# A nanobody against TruB from Proteus mirabilis

The starting design is a 126-residue nanobody facing the tRNA pseudouridine(55) synthase TruB of Proteus mirabilis, possibly a single domain of the enzyme.

Target: GVFLPAIMAGYLKLGQPVRVNHTLDEGEWVRVTEGDEKKFIGLAIIKDGLVAPKRLVVDYHALNNPE

Starting nanobody: QVQLVESGGGPVEAGGSLRLSCAASGRTASTYDIAWFRQAPGKEREFLSVLYTRFNRTSIADSVKGRFTMSRDPAKITVYLQMNGLKPEDTAVYYCAALRIPYAGDTYSADDVDDWGQGTQVTVSS

Predicted starting complex, target first:
């Protein structure tokens, strides 16, 4: 998996790919964690050498709130 | 494309202070991170600081930590580099730089920069 500092995880959540030192192959899916607690935030994919968001975990509370 | 205009450079005596400004403009200027670099005579451009614009967070290079600070206008259209305790070795052209792709490391390379300003000269006399 790939560990991201909170600010880089923030970029991923906005849909912005980030640059990280890695040795993964193009097209490889990778689990992403954030912060000191290693909170799982979803799956990313290696695209053009960058860690790009693929299937991020949406905050369950916010997603399920009735509107 | 982001347009960057630096100002505030000039001569200053050792121990003195200067505040550099970078006015960023363009259609997507608010989505770029903004960094300061400098280039001393005969040297490569050196990363100094970055403002992560969308998160209002700054990071300062160890070489100038404690003397330089980065901040922004509340309107997010101008960023500043406050330089205190200036030394002759701080003499350089100071550049504002726009970064489209954030990097998880502690520093940025000049090769990571998408758009450069024209630069402003800072000359520190002994």
């Amino acid at each position: 998996g790939v560990f991201l500092p909170a600010i880089m995880a923030g970029y991923l959540k906005l849909g912005q790919p980030v640059r990280v030192n890695h040795t993964l192959d193009e097209g490889e899916w990778v689990r992403v964690t954030e912060g000191d607690e290693k909170k799982f935030i979803g799956l990313a994919i290696i695209k053009d050498g960058l860690v790009a968001p693929k299937r991020l975990v949406v905050d369950y509370h916010a997603l399920n709130n009735p509107e | 494309q982001v347009q960057l205009v630096e100002s505030g450079g000039g001569p200053v005596e050792a121990g003195g202070s200067l505040r550099l400004s970078c006015a960023a403009s363009g259609r997507t200027a608010s989505t770029y991170d903004i960094a300061w670099f400098r280039q001393a005579p005969g040297k490569e451009r050196e990363f100094l600081s970055v403002l992560y614009t969308r998160f209002n967070r700054t990071s300062i290079a160890d070489s100038v930590k404690g003397r330089f600070t980065m901040s922004r206008d509340p309107a997010k259209i101008t960023v500043y580099l406050q330089m205190n305790g200036l030394k002759p070795e701080d003499t350089a052209v100071y550049y504002c730089a726009a970064l489209r792709i954030p990097y998880a490391g502690d520093t940025y390379s000049a090769d990571d920069v998408d758009d450069w300003g024209q630069g402003t000269q800072v000359t520190v006399s002994s």

Numbering runs sequentially along each chain, without an antibody scheme. All structures and effects on binding here are computed predictions, and none is measured.

The nanobody's CDR2 residues Tyr52, Arg54, Phe55 and Arg57 lie against a helical face formed by the target's Ile7, Met8, Gly10, Tyr11 and Leu14. Asp33 in CDR1 hydrogen-bonds to the target's Tyr11. CDR3 follows the target loop around Arg19, which forms backbone hydrogen bonds with the binder's Pro102 and Ala104 and a salt bridge with its Asp112.

Each mutant is built on the incumbent, the best design so far, and compared with it. Swaps always refer to the nanobody.

## The helical face and the adjoining loop

The first mutant changes phenylalanine 55 to methionine, isoleucine 101 to glutamate and proline 102 to tryptophan. Phe55 covers the target helix, Ile101 touches the target's Val18, Arg19 and Leu50, and Pro102 nestles among its Met8, Tyr11, Gln16 and Val18. The result is a large predicted loss, with no reliable pose. Tryptophan may be too big for the proline's niche, though the swaps cannot be judged separately.

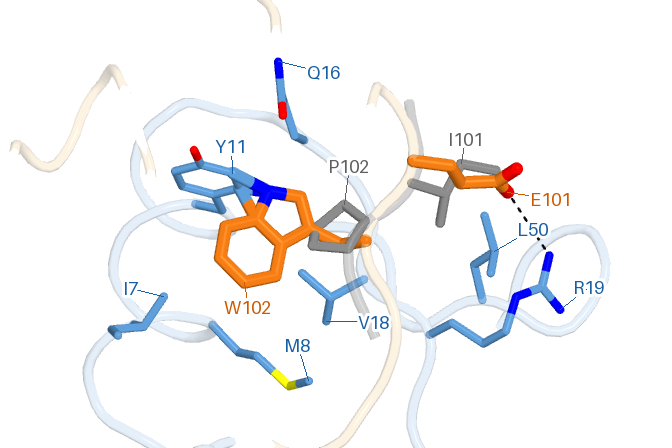
Proline 102 to tryptophan and isoleucine 101 to glutamate near the target's Met8, Tyr11, Val18 and Arg19, with old side chains gray, new ones orange and target residues blue. Only one of the repeated predictions is pictured each time, with dashes for its possible hydrogen bonds; the text follows the consensus of the predictions, so the two can differ.

Next come tyrosine 52 to tryptophan and tyrosine 103 to arginine. Tyr52 rests on the target's Ile7, Met8 and Tyr11, while Tyr103 lies against its Arg19 and hydrogen-bonds to its Asn21. Predicted affinity increases, and this mutant becomes the incumbent. Trp52 meets the same residues with a broader ring, plausibly burying more hydrophobic surface. Arg103 loses the hydrogen bond and brings a like charge near Arg19, so its contacts offer no obvious benefit.

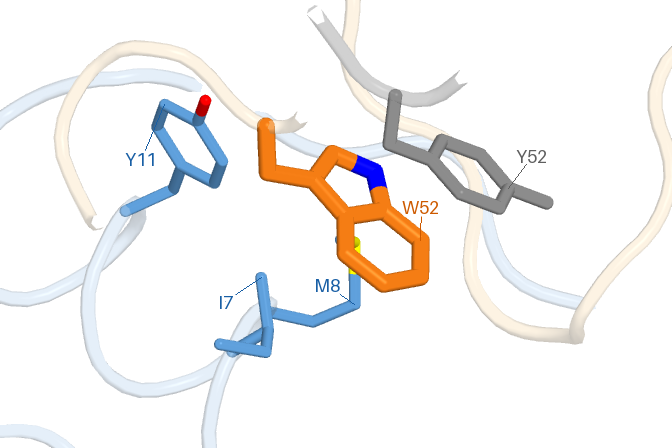
Tyrosine 52 to tryptophan beside the target's Ile7, Met8 and Tyr11.

Phenylalanine 55 to leucine is paired with arginine 57 to glutamate. Phe55 now touches the target's Ile7, Gly10, Tyr11, Leu14 and Pro66, and Arg57 leans on Ile7. The pair is predicted to be harmless but no improvement, so the incumbent stays. Leu55 gives up Leu14 and Pro66, and Glu57 still reaches Ile7. The binder's Asp33 and Thr53 gain contacts with Tyr11, while Trp52 leaves Met8 and the Asp112 salt bridge disappears. These shifts may cancel out.

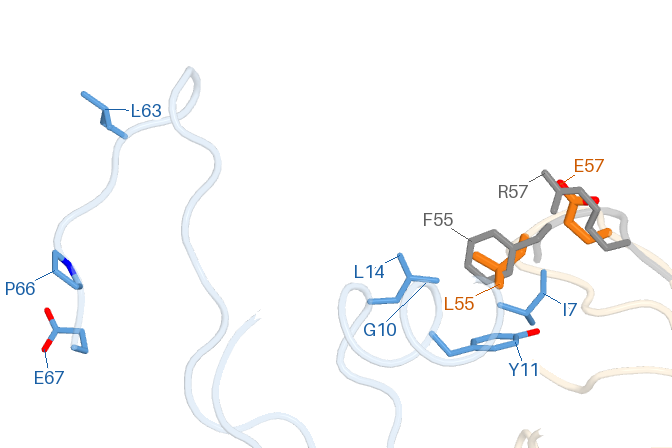
Phenylalanine 55 to leucine and arginine 57 to glutamate near the target's Ile7, Gly10, Tyr11 and Leu14.

Another mutant combines phenylalanine 55 to leucine, on the helix, with isoleucine 101 to glutamate. In the incumbent, Ile101 touches only the target's Leu50. This mutant is expected to be a weaker binder, and its placement is uncertain. Leu55 was tolerated alongside Glu57, which casts some suspicion on Glu101 in this setting, but no contacts are available to explain the loss.

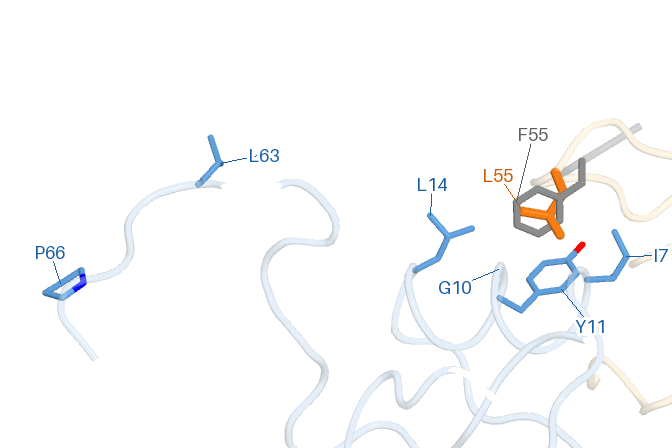
Phenylalanine 55 to leucine beside the target's Ile7, Gly10, Tyr11 and Leu14.

Arginine 100 to tyrosine and proline 102 to tyrosine both fall in CDR3. Arg100 only grazes the target's Gln16, whereas Pro102 sits between helix and loop and bonds to the backbone of the target's Arg19. The modelled interface deteriorates sharply, leaving no dependable pose. A large ring at 102 again accompanies a loss, perhaps because it crowds the niche and removes proline's backbone restraint.

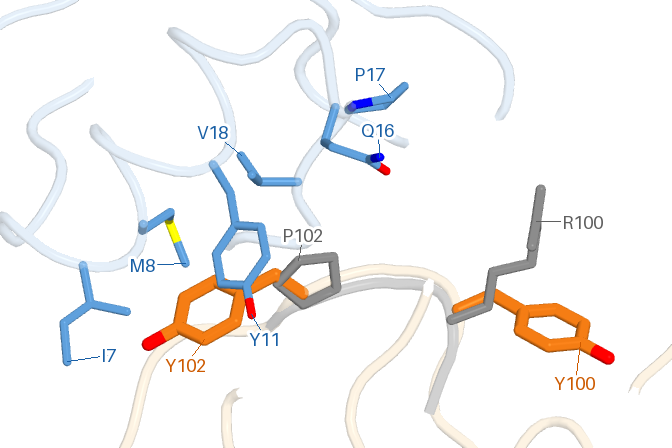
Proline 102 to tyrosine and arginine 100 to tyrosine near the target's Met8, Tyr11, Gln16 and Val18.

## CDR1 and the contacts around Tyr11 and Arg19

Tyrosine 32 to lysine now joins phenylalanine 55 to leucine and isoleucine 101 to glutamate. Tyr32 has no lasting target contact, Phe55 covers the helix, and Ile101 touches the target's Leu50. This is a predicted gain, and all three swaps carry forward.

Glu101 keeps Leu50 and forms a salt bridge with the target's Arg19, while the Asp112 bridge and the close like-charge approach of Arg103 disappear. Leu55 sits on the target's Ile7, Gly10 and Tyr11. The binder's Asp33 packs against Tyr11, the Thr53 backbone hydrogen-bonds to it, and Arg54 bonds to the Leu14 backbone, although Trp52 leaves Met8. Only Lys32 distinguishes this mutant from the weaker Leu55 and Glu101 pair, so it matters here. It makes no steady contact itself and may act indirectly, through loop shape or charge.

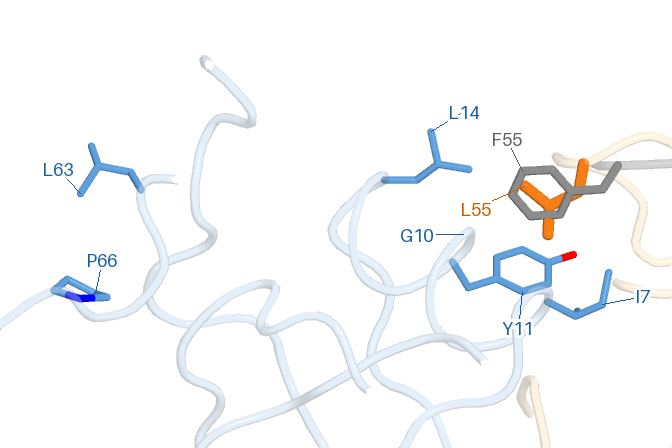
Phenylalanine 55 to leucine against the target's Ile7, Gly10, Tyr11 and Leu14.

The next swaps are aspartate 33 to tyrosine, glutamate 101 to lysine and arginine 103 to lysine. Asp33 hydrogen-bonds to the target's Tyr11, Glu101 pairs with its Arg19, and Arg103 lies alongside that arginine. Predicted affinity decreases steeply, and no trustworthy pose emerges. Lys101 would turn attraction to Arg19 into repulsion, and Tyr33 may crowd Tyr11.

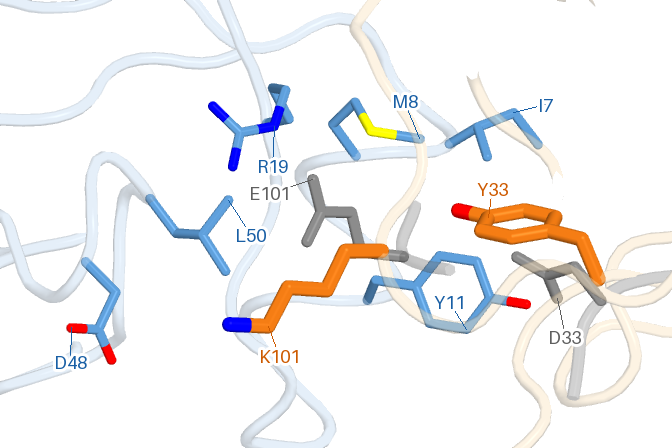
Aspartate 33 to tyrosine and glutamate 101 to lysine, overlaid on the incumbent's pose near the target's Tyr11, Arg19 and Leu50.

Arginine 54 to isoleucine comes with a reversion, glutamate 101 to isoleucine. Arg54 lies over the target's Tyr11 and Leu14 and hydrogen-bonds to Gln16 and the Leu14 backbone, while Glu101 holds the salt bridge. The pair is predicted to be very harmful, with no settled pose. Neither isoleucine can supply those polar side-chain links. Earlier incumbents carried Ile101, so losing Arg54 may be the greater cost.

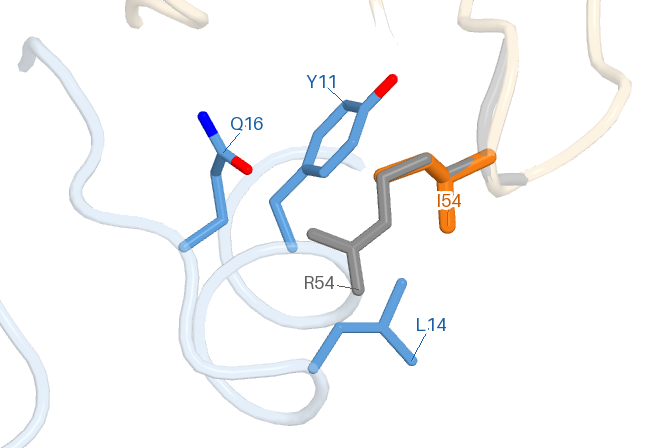
Arginine 54 to isoleucine, overlaid on the incumbent's pose beside the target's Tyr11, Leu14 and Gln16.

## Position 55 and the middle of CDR3

Leucine 55 to tyrosine, proline 102 to glutamine and alanine 104 to leucine are made together. Leu55 rests on the helix, Pro102 and Ala104 bond to the backbone of the target's Arg19, and Ala104 also touches its Val20. The mutant is expected to be a much weaker binder and cannot be placed reliably. A flexible glutamine and a longer leucine could disturb the close backbone pairing.

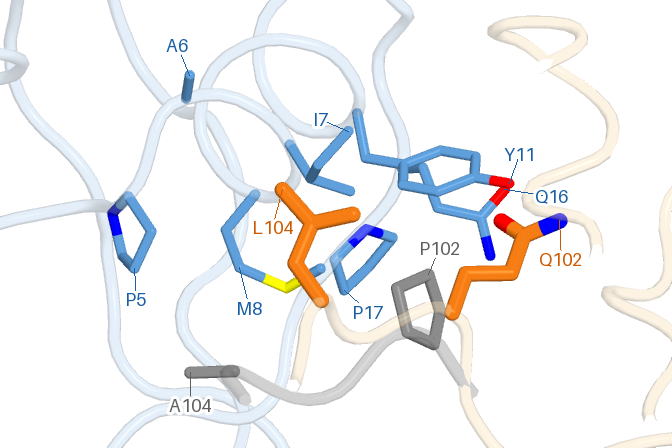
Alanine 104 to leucine and proline 102 to glutamine, overlaid on the incumbent's pose near the target's Pro5, Met8, Tyr11 and Gln16.

Leucine 55 to tryptophan and proline 102 to phenylalanine put aromatic rings over the target's Gly10 and in the niche by its Met8 and Val18. Another large predicted loss follows, without a credible pose. Every replacement of Pro102 has accompanied such a loss, suggesting that its compact, rigid shape matters, although it is never changed alone.

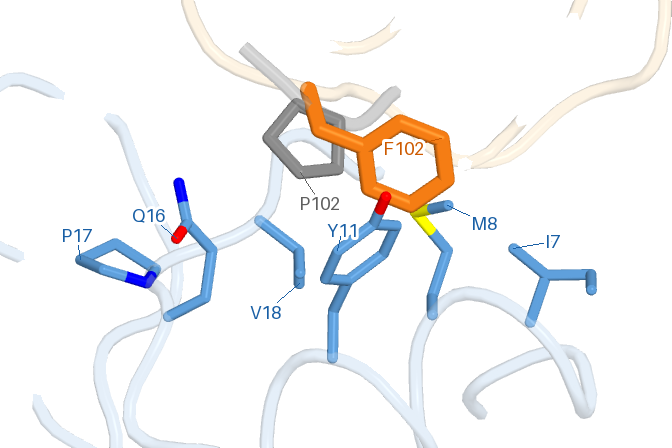
Proline 102 to phenylalanine, overlaid on the incumbent's pose among the target's Met8, Tyr11, Gln16 and Val18.

This mutant takes arginine 54 to serine, leucine 55 to serine and arginine 103 to glutamate. The first two residues cover the helix around the target's Tyr11, and Arg103 contacts its Arg19. The modelled interface deteriorates badly, and the pose is unresolved. Glu103 might attract Arg19, but the short serines would probably leave the hydrophobic helix face uncovered.

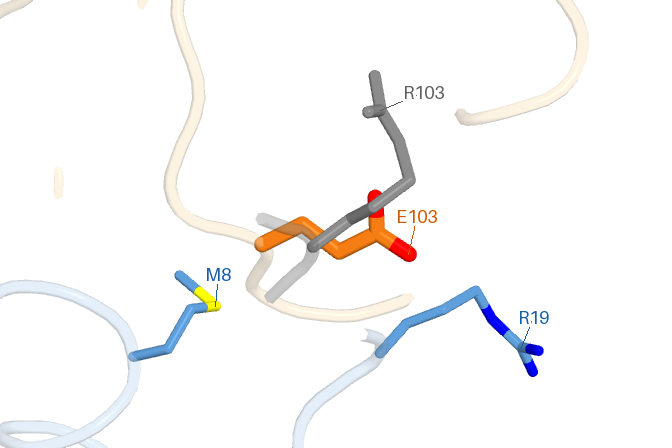
Arginine 103 to glutamate, overlaid on the incumbent's pose near the target's Met8 and Arg19.

## CDR2 and positions 103 and 104

Arginine 54 to tyrosine is combined with arginine 57 to glutamate and alanine 104 to asparagine. Arg54 bonds to the target's Leu14 and Gln16, Arg57 touches its Ile7, and Ala104 touches its Val20. Predicted affinity decreases greatly, and the nanobody docks differently. Tyr54 now bonds to the backbone of the target's Leu12, Lys13 and Gly15, Glu57 brushes the target's Lys54, and Asn104 meets its Trp29. The move suggests that the original site no longer suits this combination.

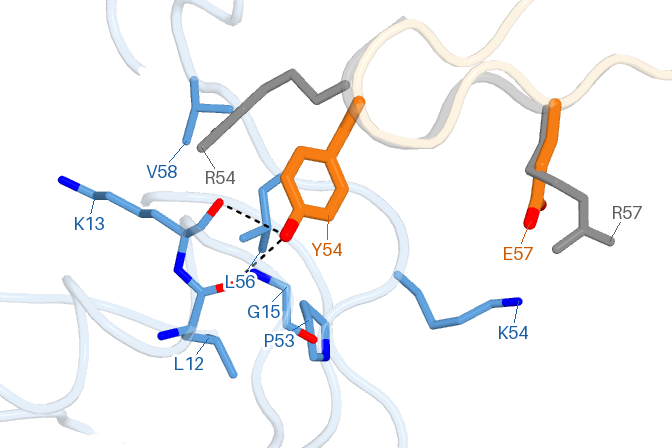
Arginine 54 to tyrosine and arginine 57 to glutamate near the target's Leu12, Lys13, Gly15 and Lys54, with the incumbent overlaid on the mutant's pose.

Arginine 54 to tyrosine, leucine 55 to tryptophan and arginine 57 to methionine rework the stretch covering the target's Ile7, Gly10, Tyr11 and Leu14. The set is predicted to be strongly harmful and yields no convincing pose. Adjacent large rings may fit poorly, and tyrosine is unlikely to reproduce the hydrogen bonds of Arg54.

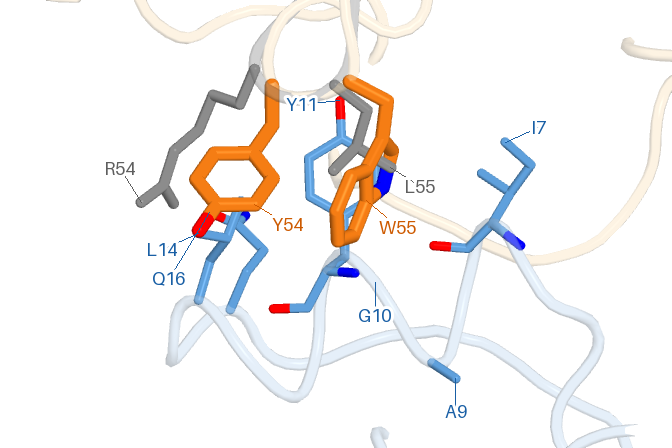
Leucine 55 to tryptophan and arginine 54 to tyrosine, overlaid on the incumbent's pose near the target's Ile7, Gly10, Tyr11 and Leu14.

Leucine 55 to phenylalanine restores the starting residue on the helix, while arginine 103 to threonine shortens the side chain against the target's Arg19. This mutant is expected to be a far weaker binder. Phe55 regains the target's Leu14 and Thr103 still touches Arg19, but the binder's Thr53 and Arg54 lose their hydrogen bonds to Tyr11 and the Leu14 backbone. The ring may displace CDR2, though earlier incumbents carried it, and these changes only partly explain so large a drop.

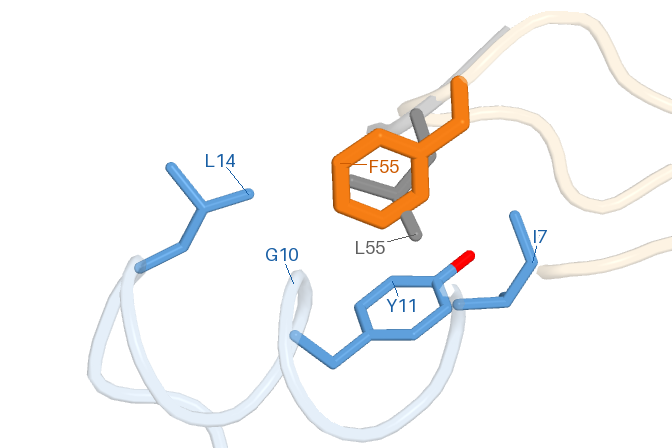
Leucine 55 to phenylalanine against the target's Ile7, Gly10, Tyr11 and Leu14.

Arginine 54 to phenylalanine accompanies leucine 55 to phenylalanine and arginine 103 to isoleucine. These positions contact the target's helix, Gln16 and Arg19. The predicted loss is again large, with no clear placement. Phe54 cannot make arginine's side-chain hydrogen bonds, and added hydrophobic bulk apparently does not compensate.

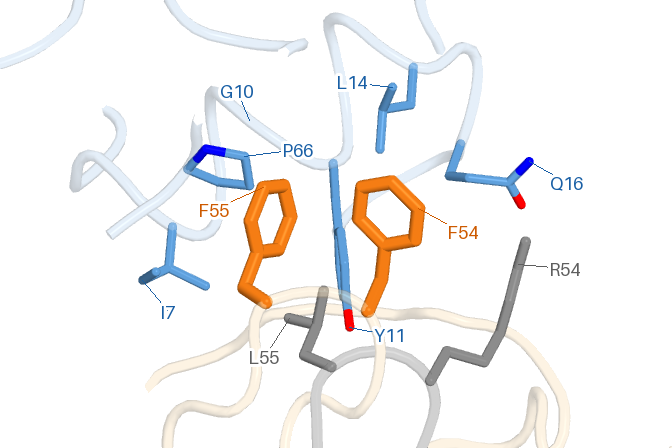
Leucine 55 to phenylalanine and arginine 54 to phenylalanine near the target's Gly10, Tyr11, Leu14 and Gln16.

Arginine 57 to glutamate, threonine 58 to isoleucine and alanine 104 to valine make up another mutant. Arg57 touches the target's Ile7, Thr58 has no persistent contact, and Ala104 meets the target's Val20 and Arg19 backbone. The modelled interface improves, and all three swaps are kept. Val104 retains those contacts and adds the target's Pro5 and Met8, plausibly filling a small hydrophobic space. Glu57 stays on Ile7, and Ile58 remains without a steady partner. The binder's Trp52 regains Met8, and the Arg54 backbone bonds to Tyr11. Valine offers the clearest explanation, but its contribution is not isolated.

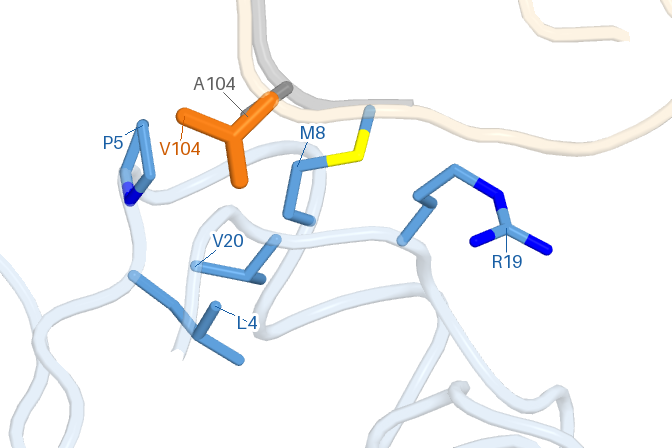
Alanine 104 to valine among the target's Leu4, Pro5, Met8, Arg19 and Val20.

## The resulting complex

That mutant is the best design overall, carrying Lys32, Trp52, Leu55, Glu57, Ile58, Glu101, Arg103 and Val104. It is expected to be a much stronger binder than the start, though confidence in the modelled interface is only moderate.

Final nanobody: QVQLVESGGGPVEAGGSLRLSCAASGRTASTKDIAWFRQAPGKEREFLSVLWTRLNEISIADSVKGRFTMSRDPAKITVYLQMNGLKPEDTAVYYCAALREPRVGDTYSADDVDDWGQGTQVTVSS

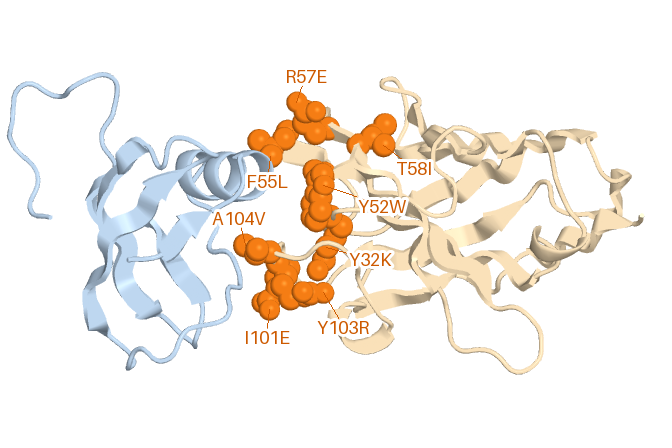
The whole final complex, with the target pale blue, the binder pale orange and side chains that differ from the start as orange spheres.

## What this target wants

On the target helix, the predictions favor a broad aromatic at binder position 52 over Ile7, Met8 and Tyr11, and a medium hydrophobic residue such as leucine at 55. They favor keeping Asp33 to bond with Tyr11, and Arg54 to combine packing with hydrogen bonds to Leu14 and Gln16. Position 57 accepts either charge.

Along the target loop, they favor proline at 102 and a small hydrophobic residue such as valine at 104, both paired with the Arg19 backbone. Glutamate at 101 can bridge to Arg19, but is favored only in designs that also carry Lys32. Arginine at 103 is retained without a clear chemical explanation.

The predictions argue against replacing Pro102 or Arg54, putting a positive charge at 101, placing very large or small polar residues at 55, and using leucine or asparagine at 104. These cautions all come from combined swaps, so each is less certain than the overall pattern.